User: The target is PTS glucose transporter subunit IIA from Cutibacterium granulosum.

Target sequence: ATPADVPMGHGGPEPTSSDADQALIQITSPVAGRALPIEEVPDPVFSTGVVGQGIAIDPTSTTVVAPATGTVLTAPDSGHALGLKLDNGVELLIHIGIDTVELDGKGFDVHVKAGEAFRAGQPLVTFDPQIIKEAGYSNITPVLVTNGFAFTTVEGHPADTVTTESQVITVTR

Starting minibinder sequence: EEEREDERIEEEELFIFFMNIAEPLYEQLEELMEEAERADDEDDEEIIKRILTRLKRLADIVEIIFEMFKFRLREFRKEER

Folding the sequences together gives this model.
Amino acid sequence: ATPADVPMGHGGPEPTSSDADQALIQITSPVAGRALPIEEVPDPVFSTGVVGQGIAIDPTSTTVVAPATGTVLTAPDSGHALGLKLDNGVELLIHIGIDTVELDGKGFDVHVKAGEAFRAGQPLVTFDPQIIKEAGYSNITPVLVTNGFAFTTVEGHPADTVTTESQVITVTR
Amino acid sequence: EEEREDERIEEEELFIFFMNIAEPLYEQLEELMEEAERADDEDDEEIIKRILTRLKRLADIVEIIFEMFKFRLREFRKEER
Repeated sequence: ATPADVPMGHGGPEPTSSDADQALIQITSPVAGRALPIEEVPDPVFSTGVVGQGIAIDPTSTTVVAPATGTVLTAPDSGHALGLKLDNGVELLIHIGIDTVELDGKGFDVHVKAGEAFRAGQPLVTFDPQIIKEAGYSNITPVLVTNGFAFTTVEGHPADTVTTESQVITVTR
Repeated sequence: EEEREDERIEEEELFIFFMNIAEPLYEQLEELMEEAERADDEDDEEIIKRILTRLKRLADIVEIIFEMFKFRLREFRKEER
């Protein structure tokens, strides 16, 4: 059999990233808690969706973990936010609490830095919800897709209880 | 040749991403500035405090978004030199 004529015409391609793999992307929650629509976040910068669509978590756990394998785009020393680029193509902002930039790192332990690769489930930031509450701030944590314009839909999935294994955002290419 | 075309497409996508986020945030800033001007005319300290809180929240998010793309923005500026 001639190599060029026989293998190219039938089963030669073995796609490793098919349209089906990229058509539907599931994002797990980075923290356990109650999943709320972003419209319920007490801050119009988040609740209007101008930053992106997604979900908000009212946390019951204290460590934010990576929802998928990826790379850190930003992890400020203040620990109140994370910008992630996931290997599935989604770019994600996780903003721990509201107004928590004002804490200047108090109550936050950052485990990663910009440019660092991470694996699904890897701890990224540990935070103290009591310190946030005692400062008068909300613990509600927006989880937003910041490159939603690159996709067809971004849909959050509210639920009374989620874990770090619960799917909370579906992204459709 | 193909690698240069890919880099130009990536840079265009980064610029478009920044503009899709920066433009709506700028509009929110303009709204806040108009509200602040009305509040200053009325000398209402409580309204001014709320506006300042909203400005701080907006600035926080703008900085985070900029940092998310700074490595690509830095690479873009290096290529322009």

Advisor: All structures and effects discussed here are computed, not measured by experiment.

User: The first trial changes the binder's second helix: glutamate in place of Lys56, leucine in place of Asp60, isoleucine in place of Phe69 and tryptophan in place of Phe71. Lys56 grazes target Glu102, Asp60 hydrogen-bonds to target His80 and His95, Phe69 has no steady contact, and Phe71 rests on target Leu73. Is this a predicted gain in affinity?

Advisor: No, predicted affinity falls, and the starting design remains the incumbent. No reliable bound arrangement emerges. Leucine cannot make Asp60's hydrogen bonds, and Glu56 might repel Glu102, but neither effect is isolated.

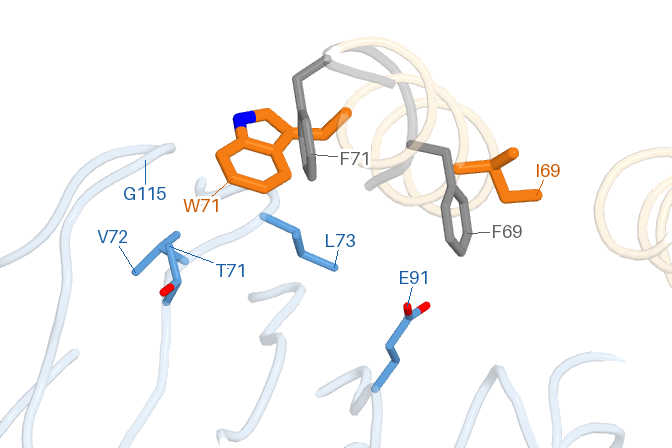
Tryptophan in place of Phe71 and isoleucine in place of Phe69 near target Leu73 and Glu91, with old side chains gray, new ones orange and target residues blue. In every panel, a dashed line is a polar contact in that particular model; the text follows the consensus of the predictions, so the two can differ.

User: How would phenylalanine in place of Asp60, lysine in place of Glu67 and aspartate in place of Phe71 change the modelled interaction? Glu67 lies against target Thr74.

Advisor: They are predicted to weaken it, leaving the binder's position uncertain. A bulky ring by the target's histidines and a charge against its greasy Leu73 are both plausible liabilities.

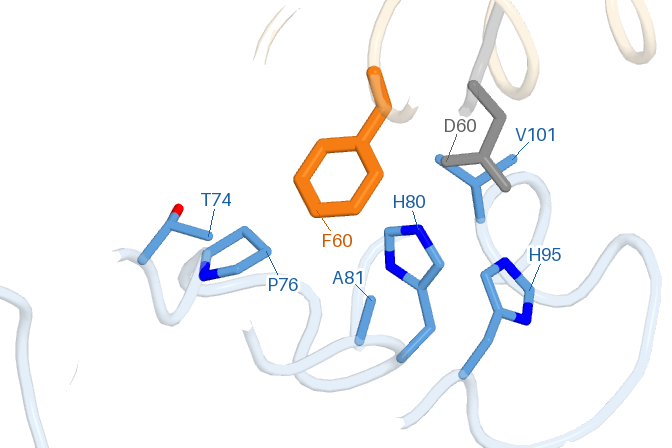
Phenylalanine in place of Asp60, with target His80, His95 and Val101.

User: Would valine in place of Ile65, which touches target Thr146, and leucine in place of Phe71 likely compromise the predicted hold?

Advisor: Yes, the modelled hold loosens. Val65 meets target Val51 instead, while Leu71 still reaches Leu73. Both side chains shrink, so they may fill the interface less well.

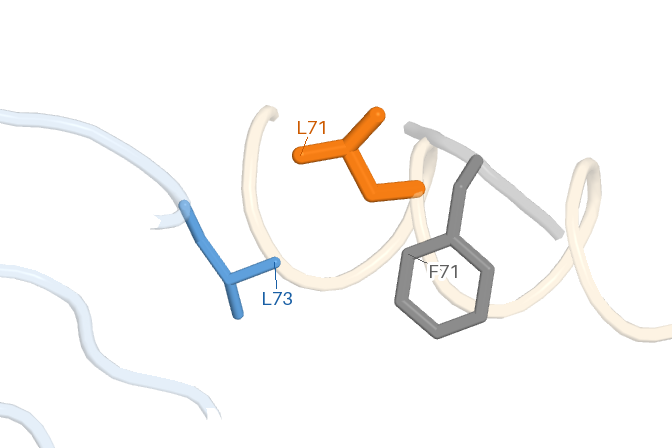
Leucine in place of Phe71 beside target Leu73, with the old binder overlaid on the new pose.

User: Take asparagine in place of Phe17, serine in place of Asp60, aspartate in place of Glu67 and glutamine in place of Arg81. Neither Phe17, in the first helix, nor Arg81, at the tail, has a steady contact. Would the computed complex be more or less stable?

Advisor: About equally stable in the prediction, so the incumbent stays. Asn17 hydrogen-bonds to the backbone of target Thr146 and touches Asn147 and Phe149. Ser60 keeps the bond to His80 but loses His95, Asp67 still meets Thr74, and Gln81 stays free. Gains and losses may cancel.

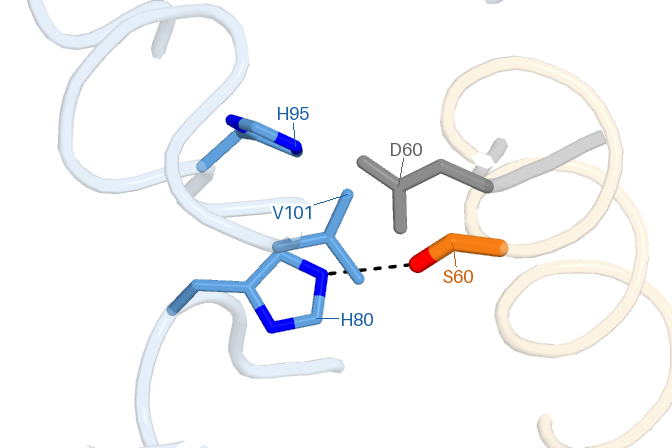
Serine in place of Asp60, with target His80, His95 and Val101.

User: Which way does predicted binding move with glutamate in place of Leu25 and lysine in place of Arg57? Leu25, in the first helix, touches target Val50; Arg57, in the second, forms salt bridges with target Asp43 and Asp99.

Advisor: Downward: predicted binding deteriorates. Glu25 meets target Val45 and brings its negative charge close to Asp43, while Lys57 bridges only to Asp43. Repulsion and the lost pairing probably outweigh a new salt bridge from binder Lys56 to target Glu102.

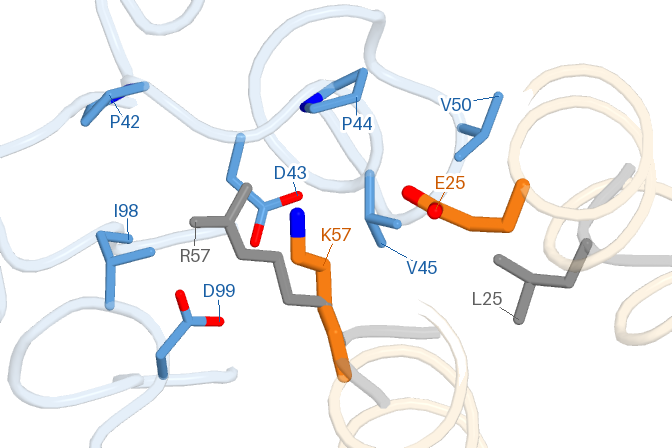
Lysine in place of Arg57 and glutamate in place of Leu25, with target Asp43, Val50 and Asp99.

User: Do leucine in place of Ile21, tryptophan in place of Gln28, asparagine in place of Glu67 and leucine in place of Phe71 do anything to modelled binding? In the first helix, Ile21 brushes target Val51 and Thr146, and Gln28 hydrogen-bonds to target Thr48.

Advisor: Yes, they weaken it in the prediction. Trp28 trades that bond for contact with target Pro44 and Val45. Leu21 only skims Val50, Asn67 only skims Thr74, and Leu71 keeps Leu73. Binder Pro24 and Arg72 gain contacts, so the contacts give no clear explanation.

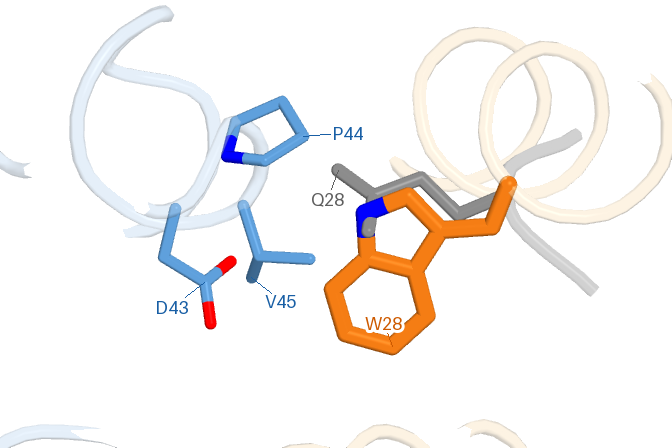
Tryptophan in place of Gln28 near target Pro44 and Val45, with the old binder overlaid on the new pose.

User: Is affinity expected to improve with glutamine in place of Asn20, leucine in place of Phe69, leucine in place of Phe71 and tyrosine in place of Arg72? Asn20, in the first helix, lies against target Phe149; Arg72 has no steady partner.

Advisor: No, predicted affinity drops sharply, and no dependable docked structure appears. Leu71 has stayed on target Leu73 in earlier trials, so the other mutations probably contribute.

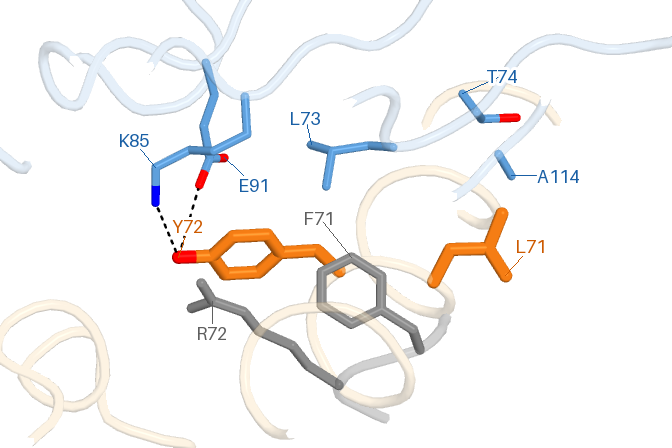
Leucine in place of Phe71 and tyrosine in place of Arg72, near target Leu73 and Glu91.

User: How would isoleucine in place of Asn20 and leucine in place of Glu67 alter the predicted interaction?

Advisor: The modelled interaction would weaken. Ile20 loses target Phe149 and Leu67 only grazes Leu73 and Thr74, although binder Lys56 pairs with Glu102. Greasier side chains apparently offer little when they fail to settle against the target.

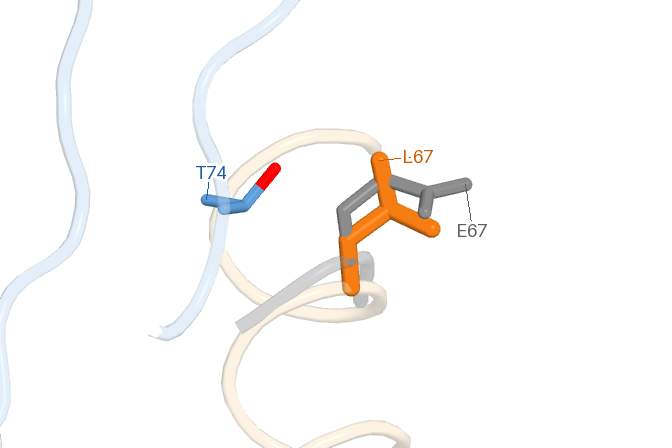
Leucine in place of Glu67 beside target Thr74.

User: Would leucine in place of Gln28, glutamate in place of Arg57 and tyrosine in place of Asp60 put the computed hold at risk? All three originals make polar links to the target.

Advisor: Yes, the predicted hold suffers badly, with no trustworthy placement of the binder. Glu57 would probably face target Asp43 and Asp99 with a like charge, and Tyr60 may crowd the histidines.

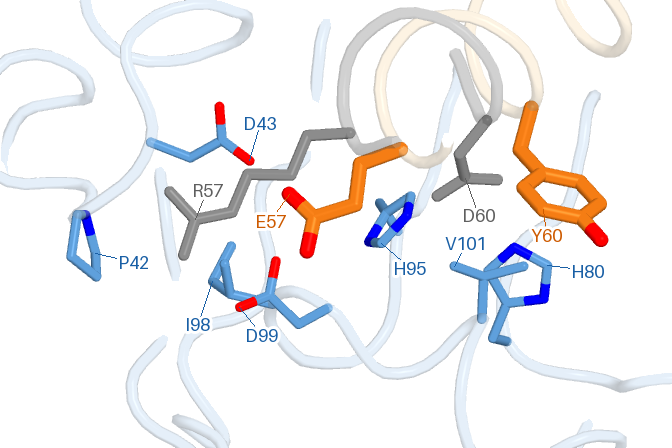
Glutamate in place of Arg57 and tyrosine in place of Asp60, with target Asp43, Asp99, His80 and His95.

User: If valine went in place of Phe71 and leucine in place of Arg77, a second-helix residue with no steady contact, would the modelled complex be more or less stable?

Advisor: Predicted stability is about the same, and the incumbent stands. Val71 still touches target Leu73, and Leu77 finds no partner. An aromatic ring seems dispensable at position 71, at least in this pairing.

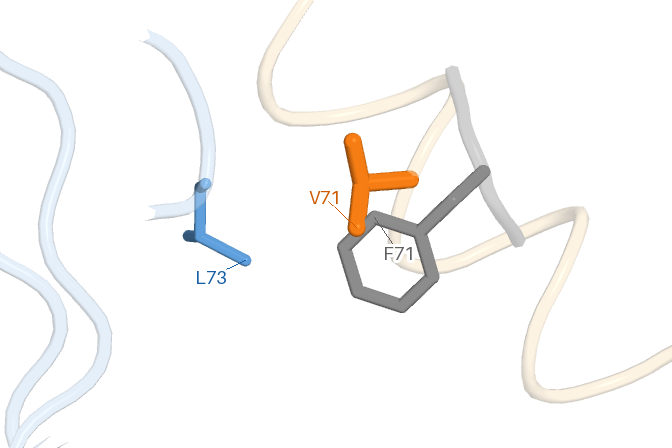
Valine in place of Phe71 beside target Leu73.

User: For asparagine in place of Ile65 together with valine in place of Phe71, what is the direction of any predicted change?

Advisor: Steeply downward for predicted binding, and the docking becomes unreliable. Since Val71 is tolerated in the previous trial, Asn65 is the likelier cause: it puts a polar amide where a hydrophobic side chain meets target Thr146.

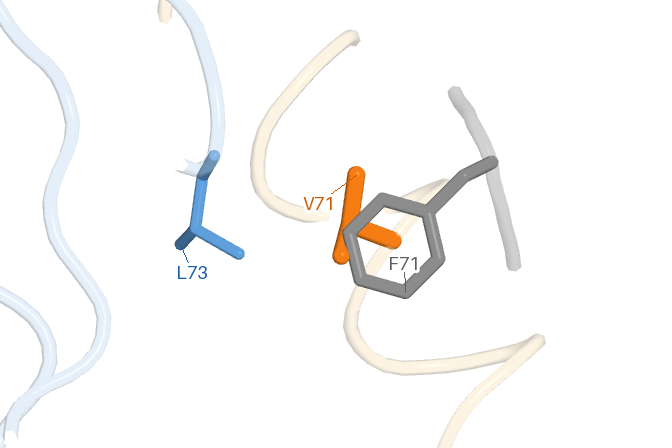
Valine in place of Phe71, shown with target Leu73.

User: Does modelled binding respond to valine in place of Gln28, tyrosine in place of Thr53, serine in place of Glu67 and isoleucine in place of Phe71? Thr53, in the second helix, brushes target Asp99.

Advisor: Yes, it is predicted to weaken, and no convincing complex forms. Valine cannot hydrogen-bond to target Thr48 and tyrosine may crowd Asp99, but the cause stays open.

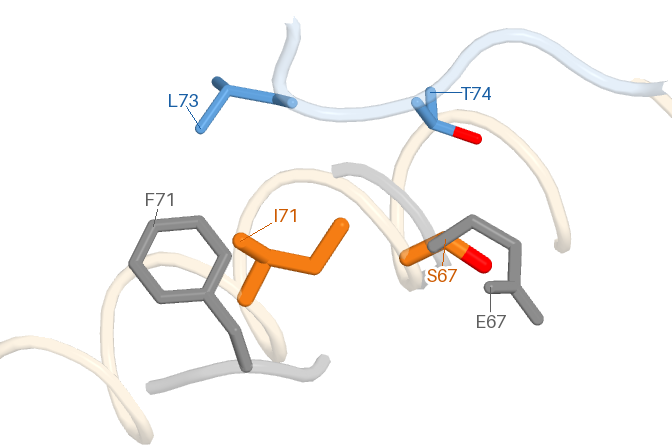
Isoleucine in place of Phe71 and serine in place of Glu67, with target Leu73 and Thr74.

User: Do isoleucine in place of Arg8, histidine in place of Gln28, lysine in place of Arg54 and glutamine in place of Arg57 give a predicted affinity gain? Arg8, in the first helix, and Arg54, in the second, lack steady contacts; Arg57 bridges target Asp43 and Asp99.

Advisor: Yes, predicted affinity improves, and this becomes the incumbent. Lys54 takes over both salt bridges, while Gln57 hydrogen-bonds to Asp43 and the backbone of Asp99. His28 meets target Pro44, and Ile8 stays out of contact. Binder Thr53 also settles against Asp99, and Lys56 pairs with Glu102. The fuller polar network may explain the gain, though no mutation is tested alone.

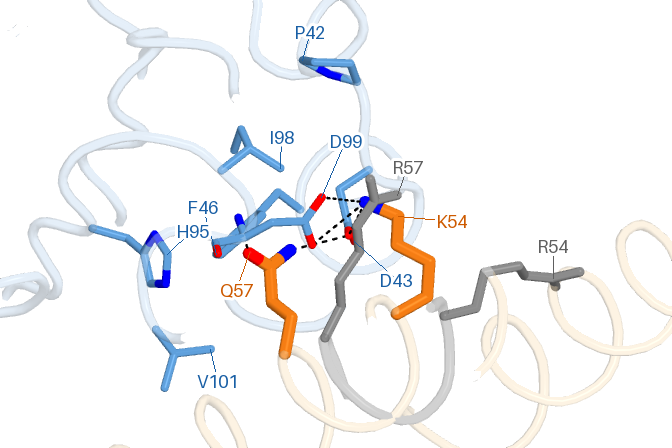
Glutamine in place of Arg57 and lysine in place of Arg54, with target Asp43 and Asp99.

User: How would serine in place of Asp60 and isoleucine in place of Arg72 affect this incumbent's predicted interaction? Here Asp60 bonds to target His80 and touches Val101, and Arg72 forms a salt bridge with target Glu91.

Advisor: They likely wouldn't change it, so neither is kept. Ser60 preserves both contacts, and Ile72 lies against Leu73 and Glu91. Nonpolar contact may offset the lost salt bridge.

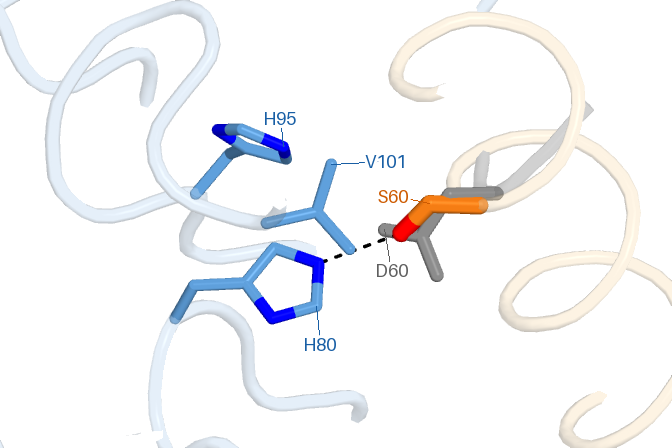
Serine in place of Asp60 near target His80, His95 and Val101.

User: Would tyrosine in place of Phe17, leucine in place of Ile64, alanine in place of Met68 and valine in place of Phe71 compromise the expected hold? Phe17 grazes target Val50 and Val51. In the second helix, Ile64 skims target Thr74, His80, Ala81 and Leu93; Met68 covers Leu73, Gly83 and Thr146; and Phe71 touches Leu73 and Gly115.

Advisor: Yes, the predicted hold weakens. Tyr17 bonds to target Thr146's backbone and meets Phe149, and Leu64 reaches Thr74, but Ala68 only brushes Leu73 and Glu91, and Val71 loses Gly115. Contacts also shift around binder Gln57. Shortening both Met68 and Phe71 plausibly leaves the target's strands poorly covered.

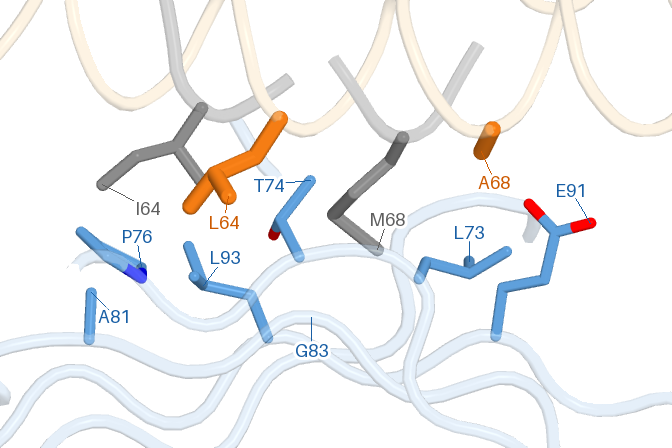
Alanine in place of Met68 and leucine in place of Ile64, with target Leu73, Thr74 and Gly83.

User: With valine in place of Ile21, now against target Val45 and Val50, and threonine in place of Glu67, still against Thr74, is the computed complex more or less stable?

Advisor: About equally stable as modelled, so the incumbent remains. Val21 only grazes Val50, and Thr67 lightly touches Leu73 and Thr74. New contacts from binder Ile61 to His95 and Met68 to Glu91 may compensate.

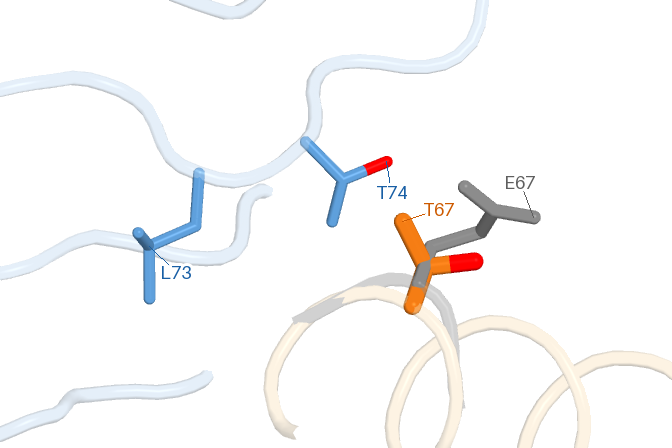
Threonine in place of Glu67, with target Leu73 and Thr74.

User: Which way does predicted binding go with leucine in place of Ala36 and leucine in place of Ile61? Ala36, in the first helix, has no steady contact; Ile61, in the second, rests on target Val45 and Phe46.

Advisor: Upward: predicted binding improves, and both mutations join the incumbent. Leu61 touches target Phe46 and Val51, and binder His28 picks up Val45. Leucine's branching may suit this hydrophobic patch better, though Leu36, still without a partner, could help through the helix itself.

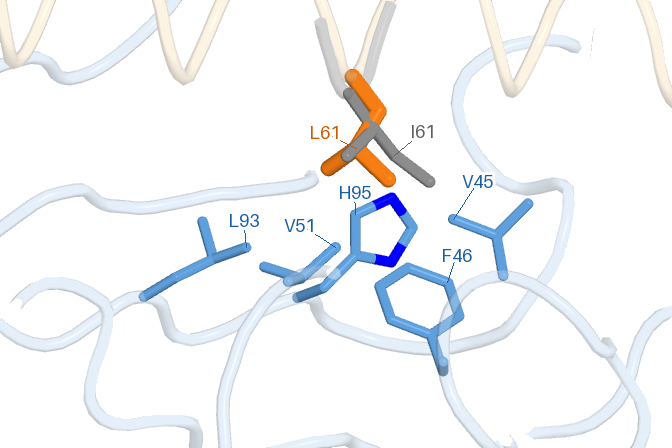
Leucine in place of Ile61, with target Val45, Phe46 and Val51.

User: Do leucine in place of Glu13, asparagine in place of Phe17 and isoleucine in place of Arg72 do anything to predicted binding? Glu13, in the first helix, has no steady contact, Phe17 now touches target Thr146 and Phe149, and Arg72 bridges to target Glu91.

Advisor: Yes, they greatly strengthen predicted binding, and all are kept. Asn17 retains Phe149, Ile72 meets Leu73 and Glu91, and Leu13 stays unengaged. Binder Ile21 gains Thr146 and Leu25 gains Val50, while Ile65 loses Val51. The first helix may seat better, but the contacts don't explain so large a gain, and Asn17 and Ile72 each appear in earlier neutral trials.

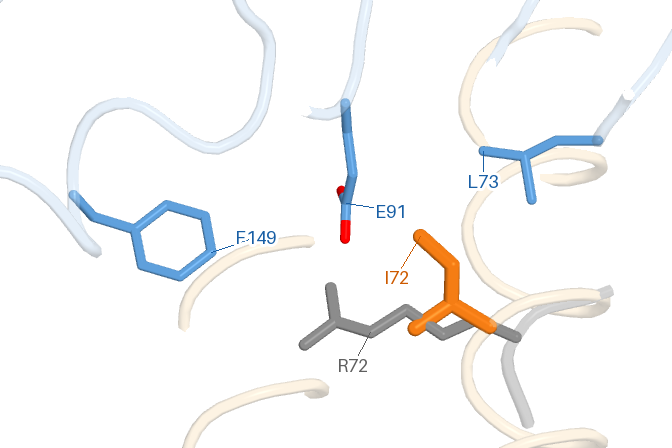
Isoleucine in place of Arg72, with target Leu73, Glu91 and Phe149.

User: Which design is best overall, and what does this target want?

Advisor: That last incumbent, combining the three accepted sets of mutations, is predicted to bind far better than the start, with a confidently modelled interface.

Final sequence: EEEREDEIIEEELLFINFMNIAEPLYEHLEELMEELERADDEDDEEIIKRILTKLKQLADLVEIIFEMFKFILREFRKEER

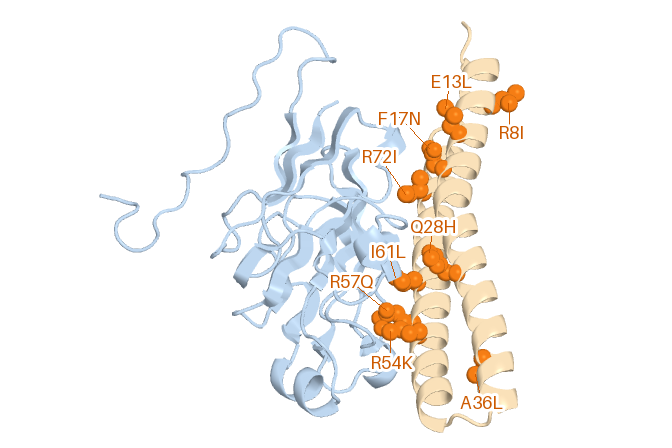
The final complex, with the target pale blue, the binder pale orange and side chains that differ from the start as orange spheres.

The predictions favor hydrophobic cover on two target patches. Binder Pro24, Leu25, Leu58 and Leu61 cover the Val45, Phe46 and Val50 patch, while Met68, Phe71 and Ile72 gather around Leu73. Binder Ile21 and Asn17 add contact with Thr146 and Phe149.

For the target's acidic residues, they favor positive charges and hydrogen-bond donors: Lys54 and Gln57 toward Asp43 and Asp99, and Lys56 toward Glu102 and Asp104. Binder position 60 suits a small polar side chain, aspartate or serine, that can bond to target His80.

The predictions argue against acids at binder positions 25, 56 and 57, large hydrophobic or aromatic residues at 60, a polar residue at 65 and alanine at 68, although each is seen only alongside other mutations.